Designing a minibinder against a Pseudanabaena GNAT acetyltransferase

The target was a GNAT family acetyltransferase from Pseudanabaena, possibly one domain of the full protein. Every complex described here was modelled, so structures and binding outcomes alike are predictions, not measurements.

Target sequence: MGIPKTLTQPLIRAYQDADLDAIAQLWYNTWHETFPNLQHPHPYPEWRELLLTKLIPQGSTWIAEVEQQIAGFMLIFPEKSYIDQLFVDRRYQSHGIGAQFLDHAKSLHPQGLRLYTLRENTRARVFYERNGFIASELSVNTFNGQPNVEYIWKPRQ

Starting binder: MKEIEIDPDMSIEDLREFAKAYEKEQGMEKPLTKEEFEEVLSRYLSEEDAKRLADEMEIAQGMQ

Modelled complex:
């Protein structure tokens, strides 16, 4: 018996400095789980350093908790209403955490949201489309050899 | 077209926008590779800073 499947609602809250190591490790591990056919191009300390020195200070970071355990994080660059990172721990996937993150993002940015995901990441693309995002253009800068797709959400008027 | 300031402390968002603007200006049909992006950055920055920013972009870009 591993992770409880139906016990609790996730709590979405703002990032706190004590969260750094937990979300850096989650970020690093989830990348491996998402891209099992790719080797990690950079060692863990570089991922932690980037999160600490650039992404967190430049963005708005949100944490999902389940029973006081960090289950995911979302990072938004608010000037462009851009979701830069959205990761849910594998143990908590299919608990609605991703949709709750998107609802939270929509409440913060009611004018619209943008993001990129890998073209070949069918699971993520279905997820965003189910949550009202529409694919717009093939993205650039896929150093790992895989193109991104831009998704845009806009409120109905 | 707005001008993007190139400096060693560029945000990830600015790096993404710079790469897109450069690719559009050059008429590229495929995205810059990491090596190409690093070379472009090295025209404005030290080799060390260009490498660091290209590495940071690679980490951030692959994460969705």
């Amino acid at each position: 018996m591993g992770i409880p499947k139906t016990l609790t609602q996730p709590l979405i809250r703002a990032y706190q400095d004590a969260d750094l190591d937990a979300i850096a490790q989650l970020w690093y591990n989830t990348w491996h789980e998402t891209f099992p056919n790719l080797q990690h191009p950079h060692p863990y300390p570089e991922w932690r350093e980037l999160l600490l020195t650039k992404l967190i200070p430049q963005g708005s970071t949100w944490i999902a908790e389940v029973e006081q355990q960090i289950a995911g994080f979302m990072l938004i660059f608010p000037e462009k209403s851009y979701i830069d990172q959205l990761f849910v721990d594998r143990r908590y996937q299919s608990h609605g955490i991703g949709a709750q993150f998107l609802d939270h993002a929509k409440s913060l940015h009611p004018q619209g949201l943008r993001l990129y995901t890998l073209r070949e990441n069918t699971r993520a693309r279905v997820f965003y489309e189910r949550n009202g995002f529409i694919a717009s253009e093939l993205s650039v800068n896929t150093f790992n050899g895989q193109p991104n797709v831009e998704y845009i959400w806009k409120p109905r008027q | 077209m707005k001008e993007i300031e190139i400096d060693p402390d560029m945000s990830i968002e600015d790096l993404r926008e710079f790469a897109k603007a450069y690719e559009k200006e050059q008429g590229m049909e495929k995205p810059l590779t990491k090596e190409e992006f690093e070379e472009v950055l090295s025209r404005y920055l030290s080799e060390e800073d260009a490498k660091r920013l290209a590495d940071e972009m690679e980490i951030a870009q692959g994460m969705q």

The 64-residue binder began with three helices touching the target. On helix 1, Ile12 and Glu13 rested against target Phe77, while Arg16 and Glu17 formed salt bridges with target Asp84 and Lys80. Lys34 and Phe37 of helix 2 met target Phe143. On helix 3, Glu56 paired with target Lys54, and Ile59 lay among target Trp27, His42, Glu46, Trp47 and Leu50. Each candidate carried mutations in the binder and was compared with the parent, the best design up to that point.

1. Mutating Gly62 to Asp in helix 3 made binding more likely, by the model. Glycine's backbone hydrogen bond to target Trp31 disappeared and aspartate found no stable partner, so local contacts did not explain the gain. Elsewhere, binder Ala19 and Glu23 reached target Thr142. This candidate became the parent.

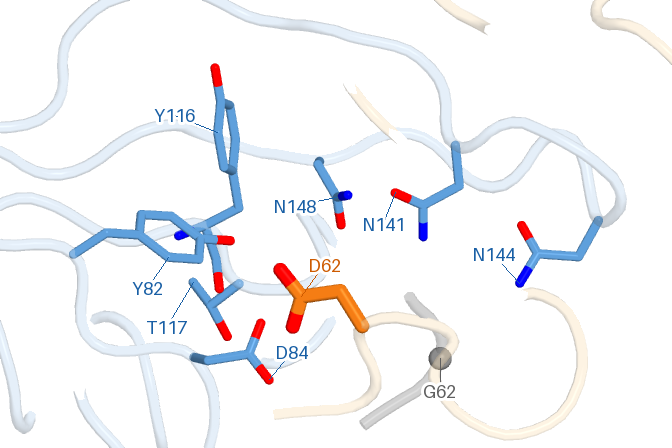
Gly62 to Asp near target Tyr116, Asn141 and Asn144, with the old residue gray, the new one orange and target residues blue. Here and below, any dashes link polar atoms that lie close in one sampled model; only those that persist from model to model count as bonds in the text.

2. Lys2 to Gln, Met10 to Ser and Glu17 to Trp together left predicted binding about as likely as before. Gln2 removed a positive charge near target Lys80, but Trp17 traded a salt bridge with that lysine for packing, and Ser10 lost a backbone hydrogen bond to target Lys54. Gains and losses may have cancelled, and the parent stayed.

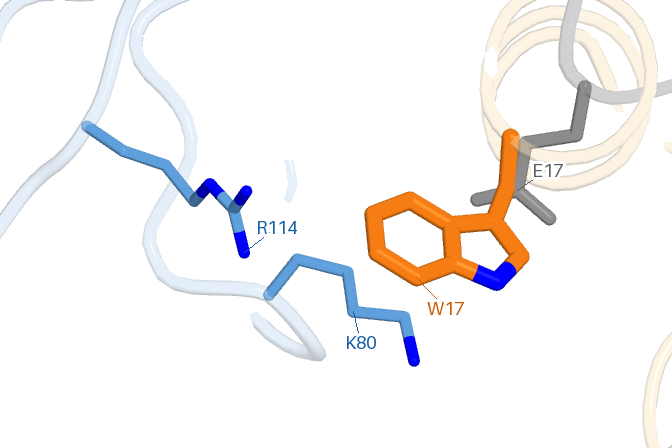
Glu17 to Trp with target Lys80 and Arg114.

3. With Ile59 to Arg and Gln61 to Leu, both in helix 3, the model found the binder more likely to bind. Arg59 gave up target Trp27 and Trp47 but formed a salt bridge with target Glu49. Leu61 packed against target Asn141, Thr142 and Phe143, where glutamine had made only glancing contact. Either mutation could have helped, and both were kept.

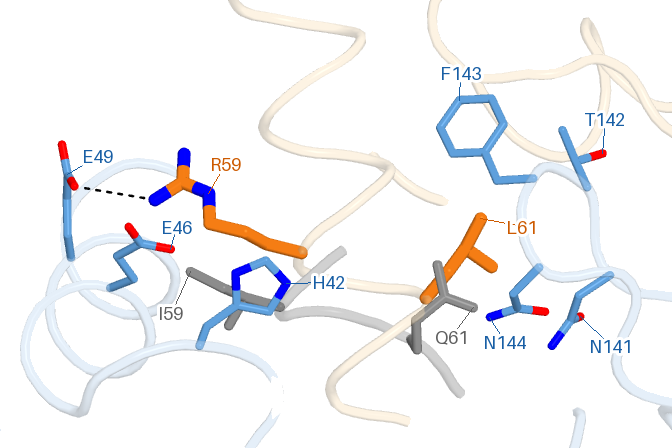
Ile59 to Arg and Gln61 to Leu with target His42, Glu46, Glu49, Thr142 and Phe143.

4. Leu53 to Phe, in helix 3, gave a candidate less likely to bind in the model. Both side chains only grazed target Lys54, leaving no clear explanation at the interface. The larger ring may have disturbed the binder's own packing. It was dropped.

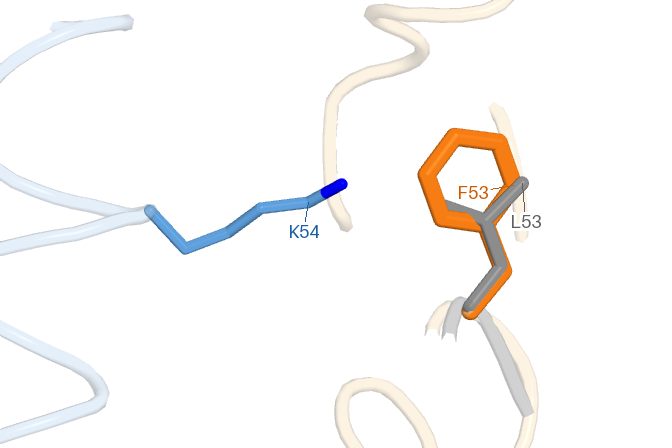
Leu53 to Phe beside target Lys54.

5. Changing Phe37 to Leu in helix 2 made predicted binding far less likely. Leucine still touched target Phe143, but probably could not replace the broad contact between aromatic rings. Binder Gln64 also lost its contacts with target Leu118 and Asn148. Phe37 was retained.

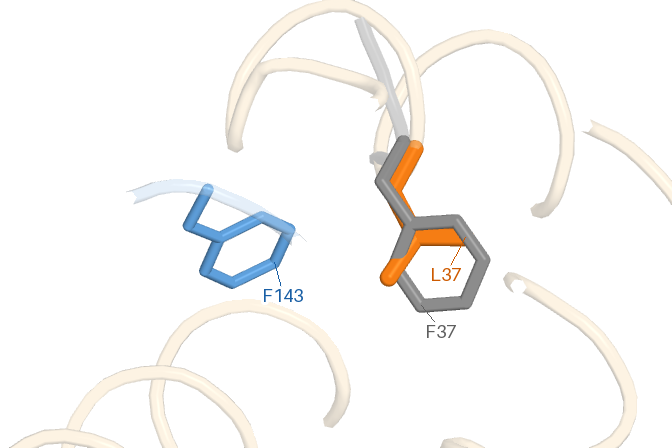
Phe37 to Leu against target Phe143.

6. The candidate with Arg59 to Lys was more likely to bind, according to the model, and became the parent. Arginine had touched target His42, Glu46 and Leu50 and paired with Glu49, whereas lysine kept only His42. These losses did not account for the improvement, though they suggested that the salt bridge was dispensable.

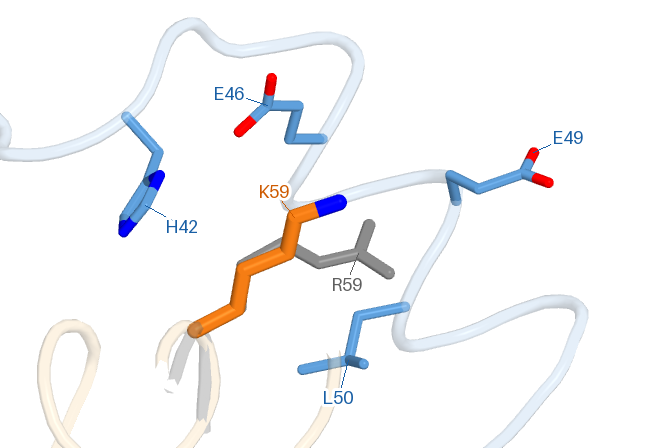
Arg59 to Lys among target His42, Glu46, Glu49 and Leu50.

7. Combining Glu13 to Val, Gln26 to Tyr and Lys59 to Arg left the binder less likely to bind, by the model. Val13 lost a salt bridge with target Arg114 but packed against target Phe77, Lys80 and Tyr82. Position 26 had no lasting target contact either way. Arg59 regained target Glu49, yet reversed the previous gain and was a plausible cause. None was adopted.

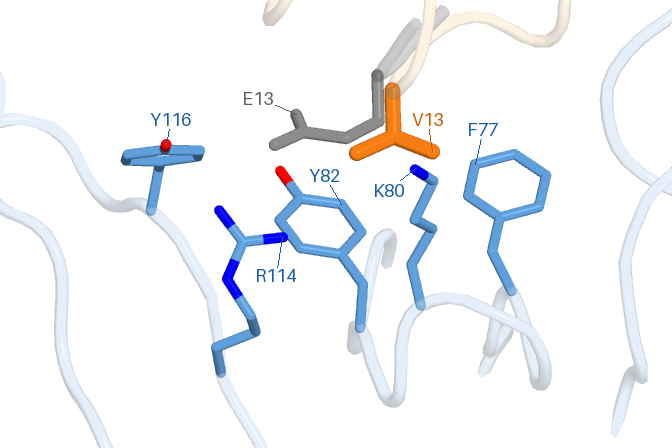
Glu13 to Val with target Phe77, Lys80, Tyr82 and Arg114.

8. After Glu56 to Lys in helix 3, binding was predicted to be far less likely. Glutamate had lain against target Leu50 and formed a salt bridge with target Lys54. The model could not place the candidate reliably, perhaps because attraction had become repulsion. The parent stood.

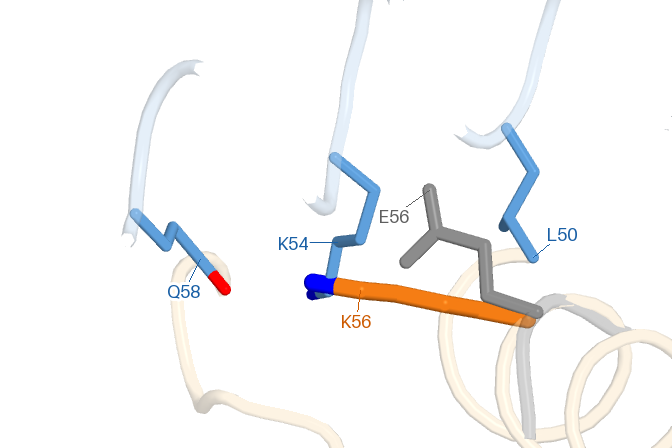
Glu56 to Lys, overlaid on the parent's pose, with target Leu50, Lys54 and Gln58.

9. Ala54 to Arg, also in helix 3, was far less likely to bind in the model and was discarded. Alanine had only brushed target Phe143, and with arginine no dependable placement emerged. A long, charged side chain may not have fitted there.

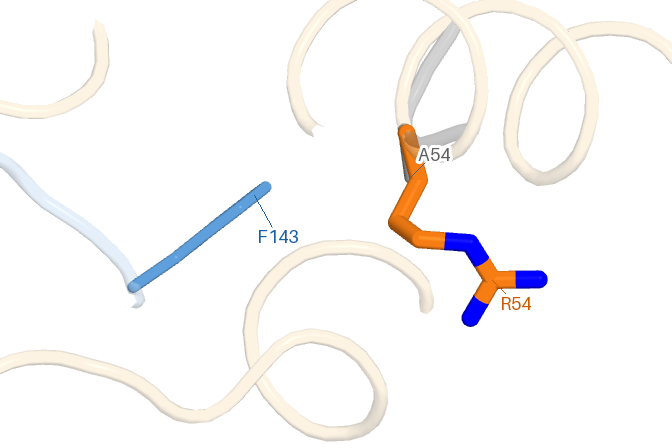
Ala54 to Arg, overlaid on the parent's pose, near target Phe143.

10. Together, Glu13 to Val, Lys20 to Gln and Met57 to Leu made the binder more likely to bind, by the model. Val13 again exchanged the salt bridge with target Arg114 for a place against target Phe77, Lys80 and Tyr82, a largely aromatic patch suited to a nonpolar residue. Gln20 preserved the hydrogen bond to the backbone of target Val140, and Leu57 kept target Phe143 while releasing Thr142. Binder Arg16 and Glu17 gained hydrogen bonds to target Asn148 and Tyr116, respectively. No mutation could be credited alone, and all were carried forward.

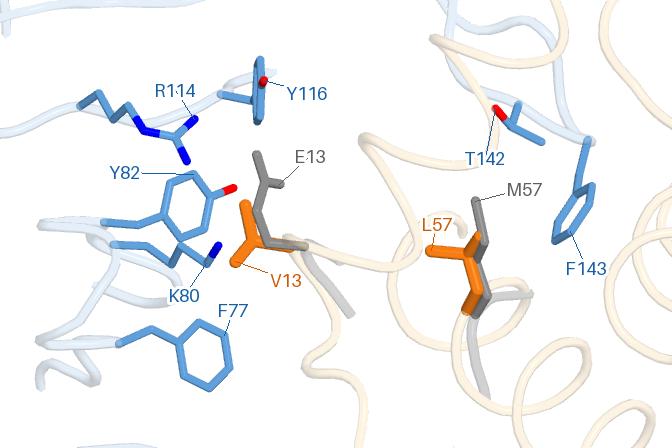
Glu13 to Val and Met57 to Leu with target Phe77, Lys80, Tyr82, Thr142 and Phe143.

11. Asp14 to Ser, Leu15 to Gln and Leu32 to Ile produced a candidate modelled as far less likely to bind. Ser14 lost the salt bridge with target Lys80, while position 15 still only skimmed target Lys54. In the loop, Ile32 packed against target Phe143 without leucine's backbone-to-backbone hydrogen bond. The binder shifted on the target, possibly from losing these anchors, and the set was rejected.

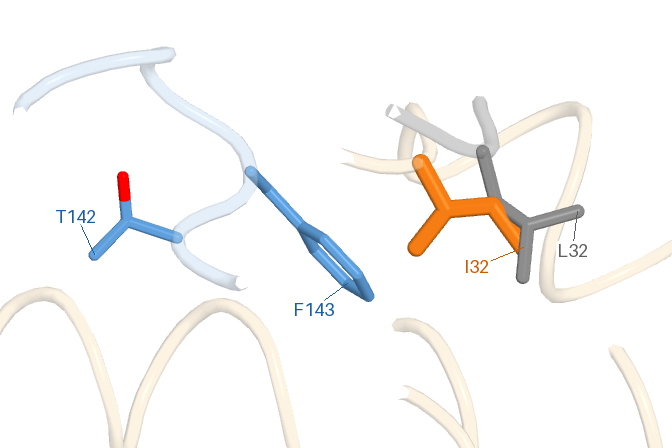
Leu32 to Ile beside target Thr142 and Phe143.

12. With Glu17 to Arg, Gln20 to Phe and Met63 to Leu, the model judged binding far less likely and found no reliable arrangement. Glu17 had engaged target Arg114 and Tyr116, Gln20 the backbone of target Val140, and Met63 a pocket including target Trp27 and Trp47. Arg17 might have repelled Arg114, and a Phe20 side chain could not form the hydrogen bond, but the effects were inseparable. The parent remained.

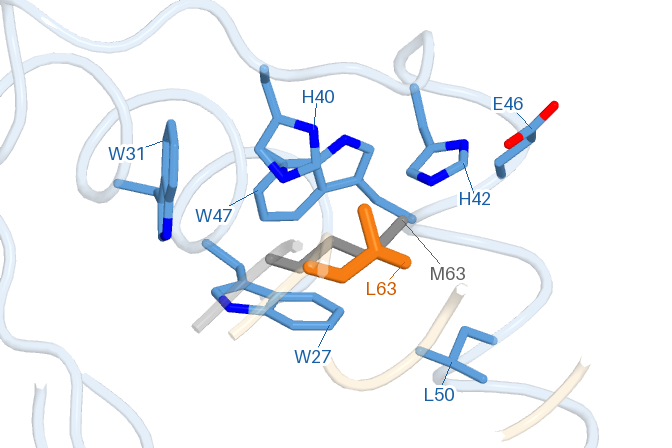
Met63 to Leu among target Trp27, His42, Glu46 and Trp47.

13. Glu56 to Lys, now tried on the newer parent, was again far less likely to bind by the model. This time Lys56 could be placed against target Lys54, but without the salt bridge or the contact with target Leu50. That supported a need for negative charge here, and Glu56 stayed.

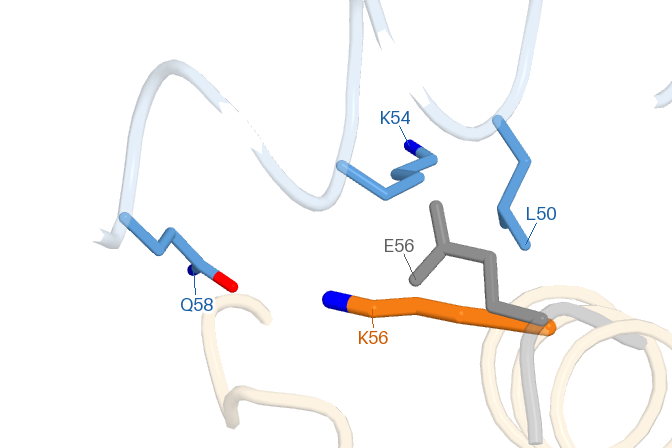
Glu56 to Lys with target Leu50, Lys54 and Gln58.

14. Replacing Leu61 with Tyr made modelled binding far less likely. Leucine had rested on target Thr142, and tyrosine also reached target Asn141 and Phe143. However, binder Glu17 and Gln20 lost their hydrogen bonds to target Tyr116 and Val140, suggesting that the bulky ring unsettled helix 1. Leucine was kept.

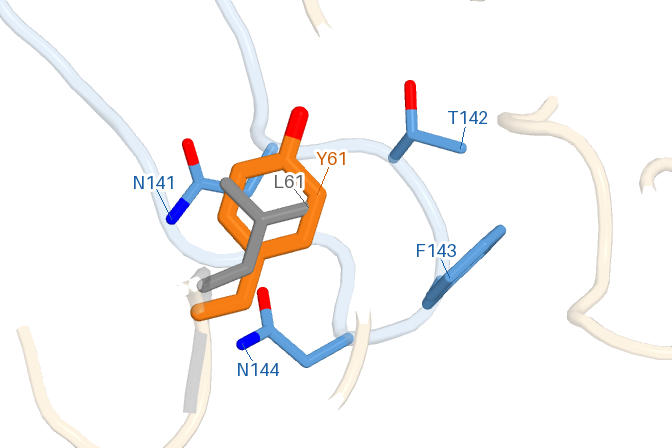
Leu61 to Tyr with target Asn141, Thr142, Phe143 and Asn144.

15. Val13 to Pro with Lys59 to Arg was less likely to bind, by the model. Proline touched the same target patch as valine, but binder Arg16, Glu17 and Gln20 lost hydrogen bonds, perhaps because proline altered helix 1. Arg59 recovered the salt bridge with target Glu49, although it had already fared worse than lysine. Neither was adopted.

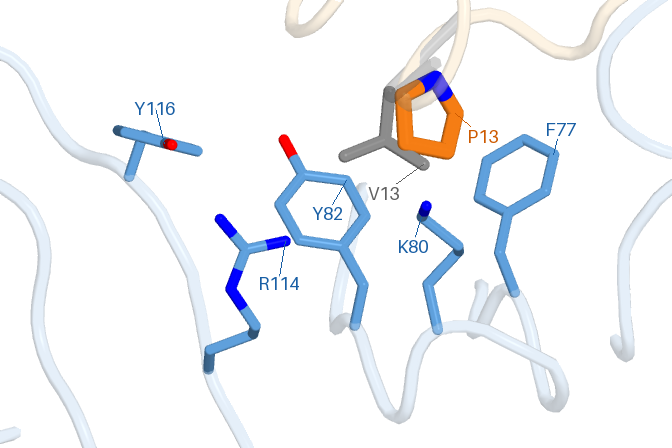
Val13 to Pro against target Phe77, Lys80 and Tyr82.

16. Lys59 to Ile and Leu61 to Gln, both returns to starting residues, made predicted binding far less likely. Ile59 reached beyond target His42 and Glu46 to Trp27, Trp47 and Leu50, but removed the positive charge beside Glu46. Gln61 made only slight contact around target Thr142, and binder Arg16 and Glu17 lost hydrogen bonds. The pair was dropped without either being singled out.

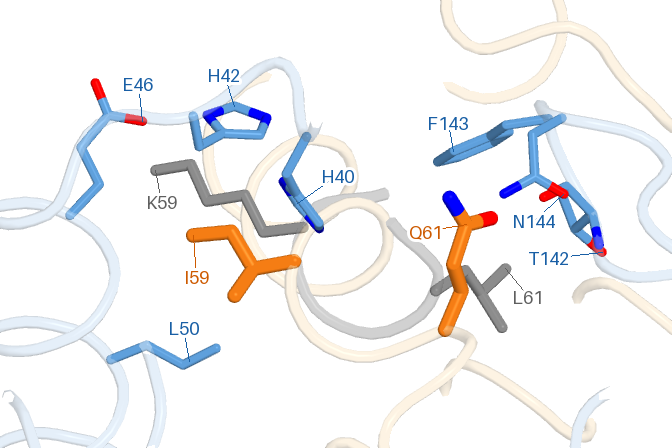
Lys59 to Ile and Leu61 to Gln with target His42, Glu46, Leu50, Thr142 and Phe143.

17. Leu61 to Ser alone left the binder far less likely to bind in the model, and was not kept. Serine scarcely reached target Thr142, and binder Arg16 lost its hydrogen bonds to target Asn141 and Asn148. Taken with tyrosine and glutamine, this suggested that the site suited a medium-sized nonpolar side chain.

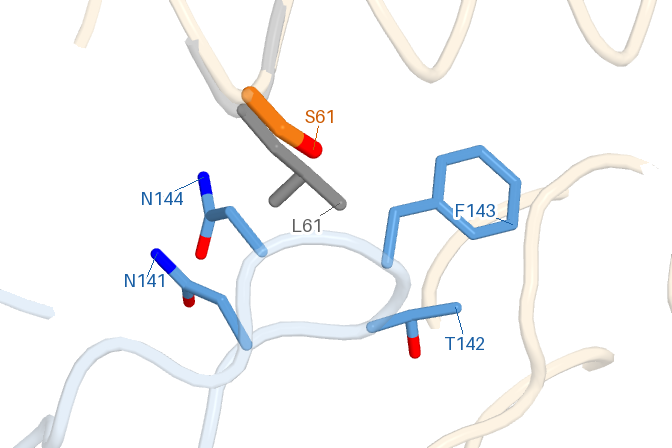
Leu61 to Ser with target Asn141, Thr142, Phe143 and Asn144.

18. The model rated Asp62 to Phe less likely to bind. In this parent, aspartate had hydrogen bonds with target His42 and Asn144. Phenylalanine replaced them with packing on target His40, Pro41 and Asn144 and a backbone hydrogen bond to His40, apparently a poor exchange at this polar site. Asp62 stayed.

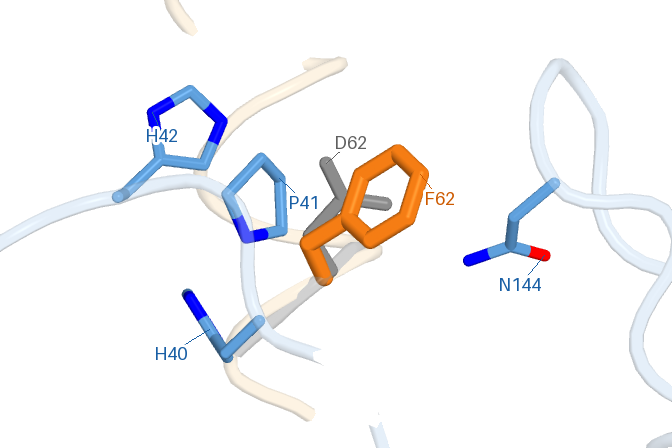
Asp62 to Phe among target His40, Pro41, His42 and Asn144.

19. On its own, Met63 to Leu made binding far less likely, by the model. Leucine kept target Trp27 and Trp47 and reached Pro41, but lost His42 and Glu46. Methionine's longer, flexible chain probably fitted the pocket better, and it was retained.

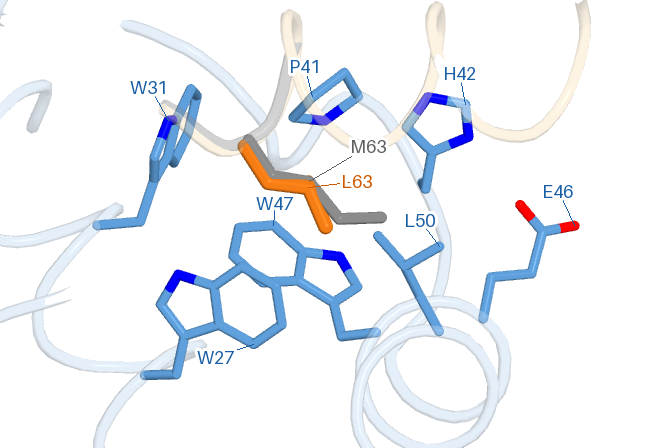
Met63 to Leu with target Trp27, Pro41, His42, Glu46 and Trp47.

The best design was candidate 10, which the model placed confidently and found far more likely to bind than the start. It carried Glu13 to Val, Lys20 to Gln, Met57 to Leu, Ile59 to Lys, Gln61 to Leu and Gly62 to Asp.

Final binder: MKEIEIDPDMSIVDLREFAQAYEKEQGMEKPLTKEEFEEVLSRYLSEEDAKRLADELEKALDMQ

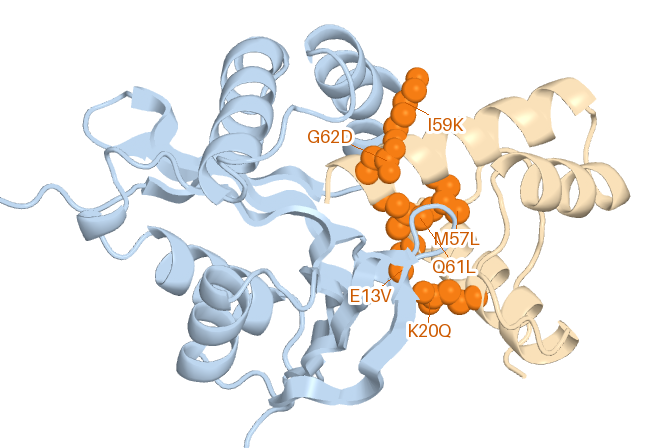
The whole final complex, with the target pale blue, the binder pale orange and side chains that differ from the start as orange spheres.

Against this target, the predictions favored closely fitted nonpolar side chains: binder Phe37 against target Phe143, Leu61 on target Thr142, and Met63 beside target Trp27 and Trp47. They also favored an acidic Glu56 opposite target Lys54, a polar Asp62 near target His42 and Asn144, and lysine over arginine at binder position 59.

Support for helix 1 was less direct, since its mutations came in groups. The best design had nonpolar Val13 on target Phe77 and Tyr82, acidic Asp14 and Glu17 facing target Lys80 and Arg114, and hydrogen bonds from Arg16 and Gln20 to target Asn148 and Val140. The predictions argued against a positive charge at binder position 56, larger residues at 53 and 54, leucine at 37 or 63, and tyrosine or serine at 61. Extra contacts were no guarantee of improvement, particularly when hydrogen bonds elsewhere were lost.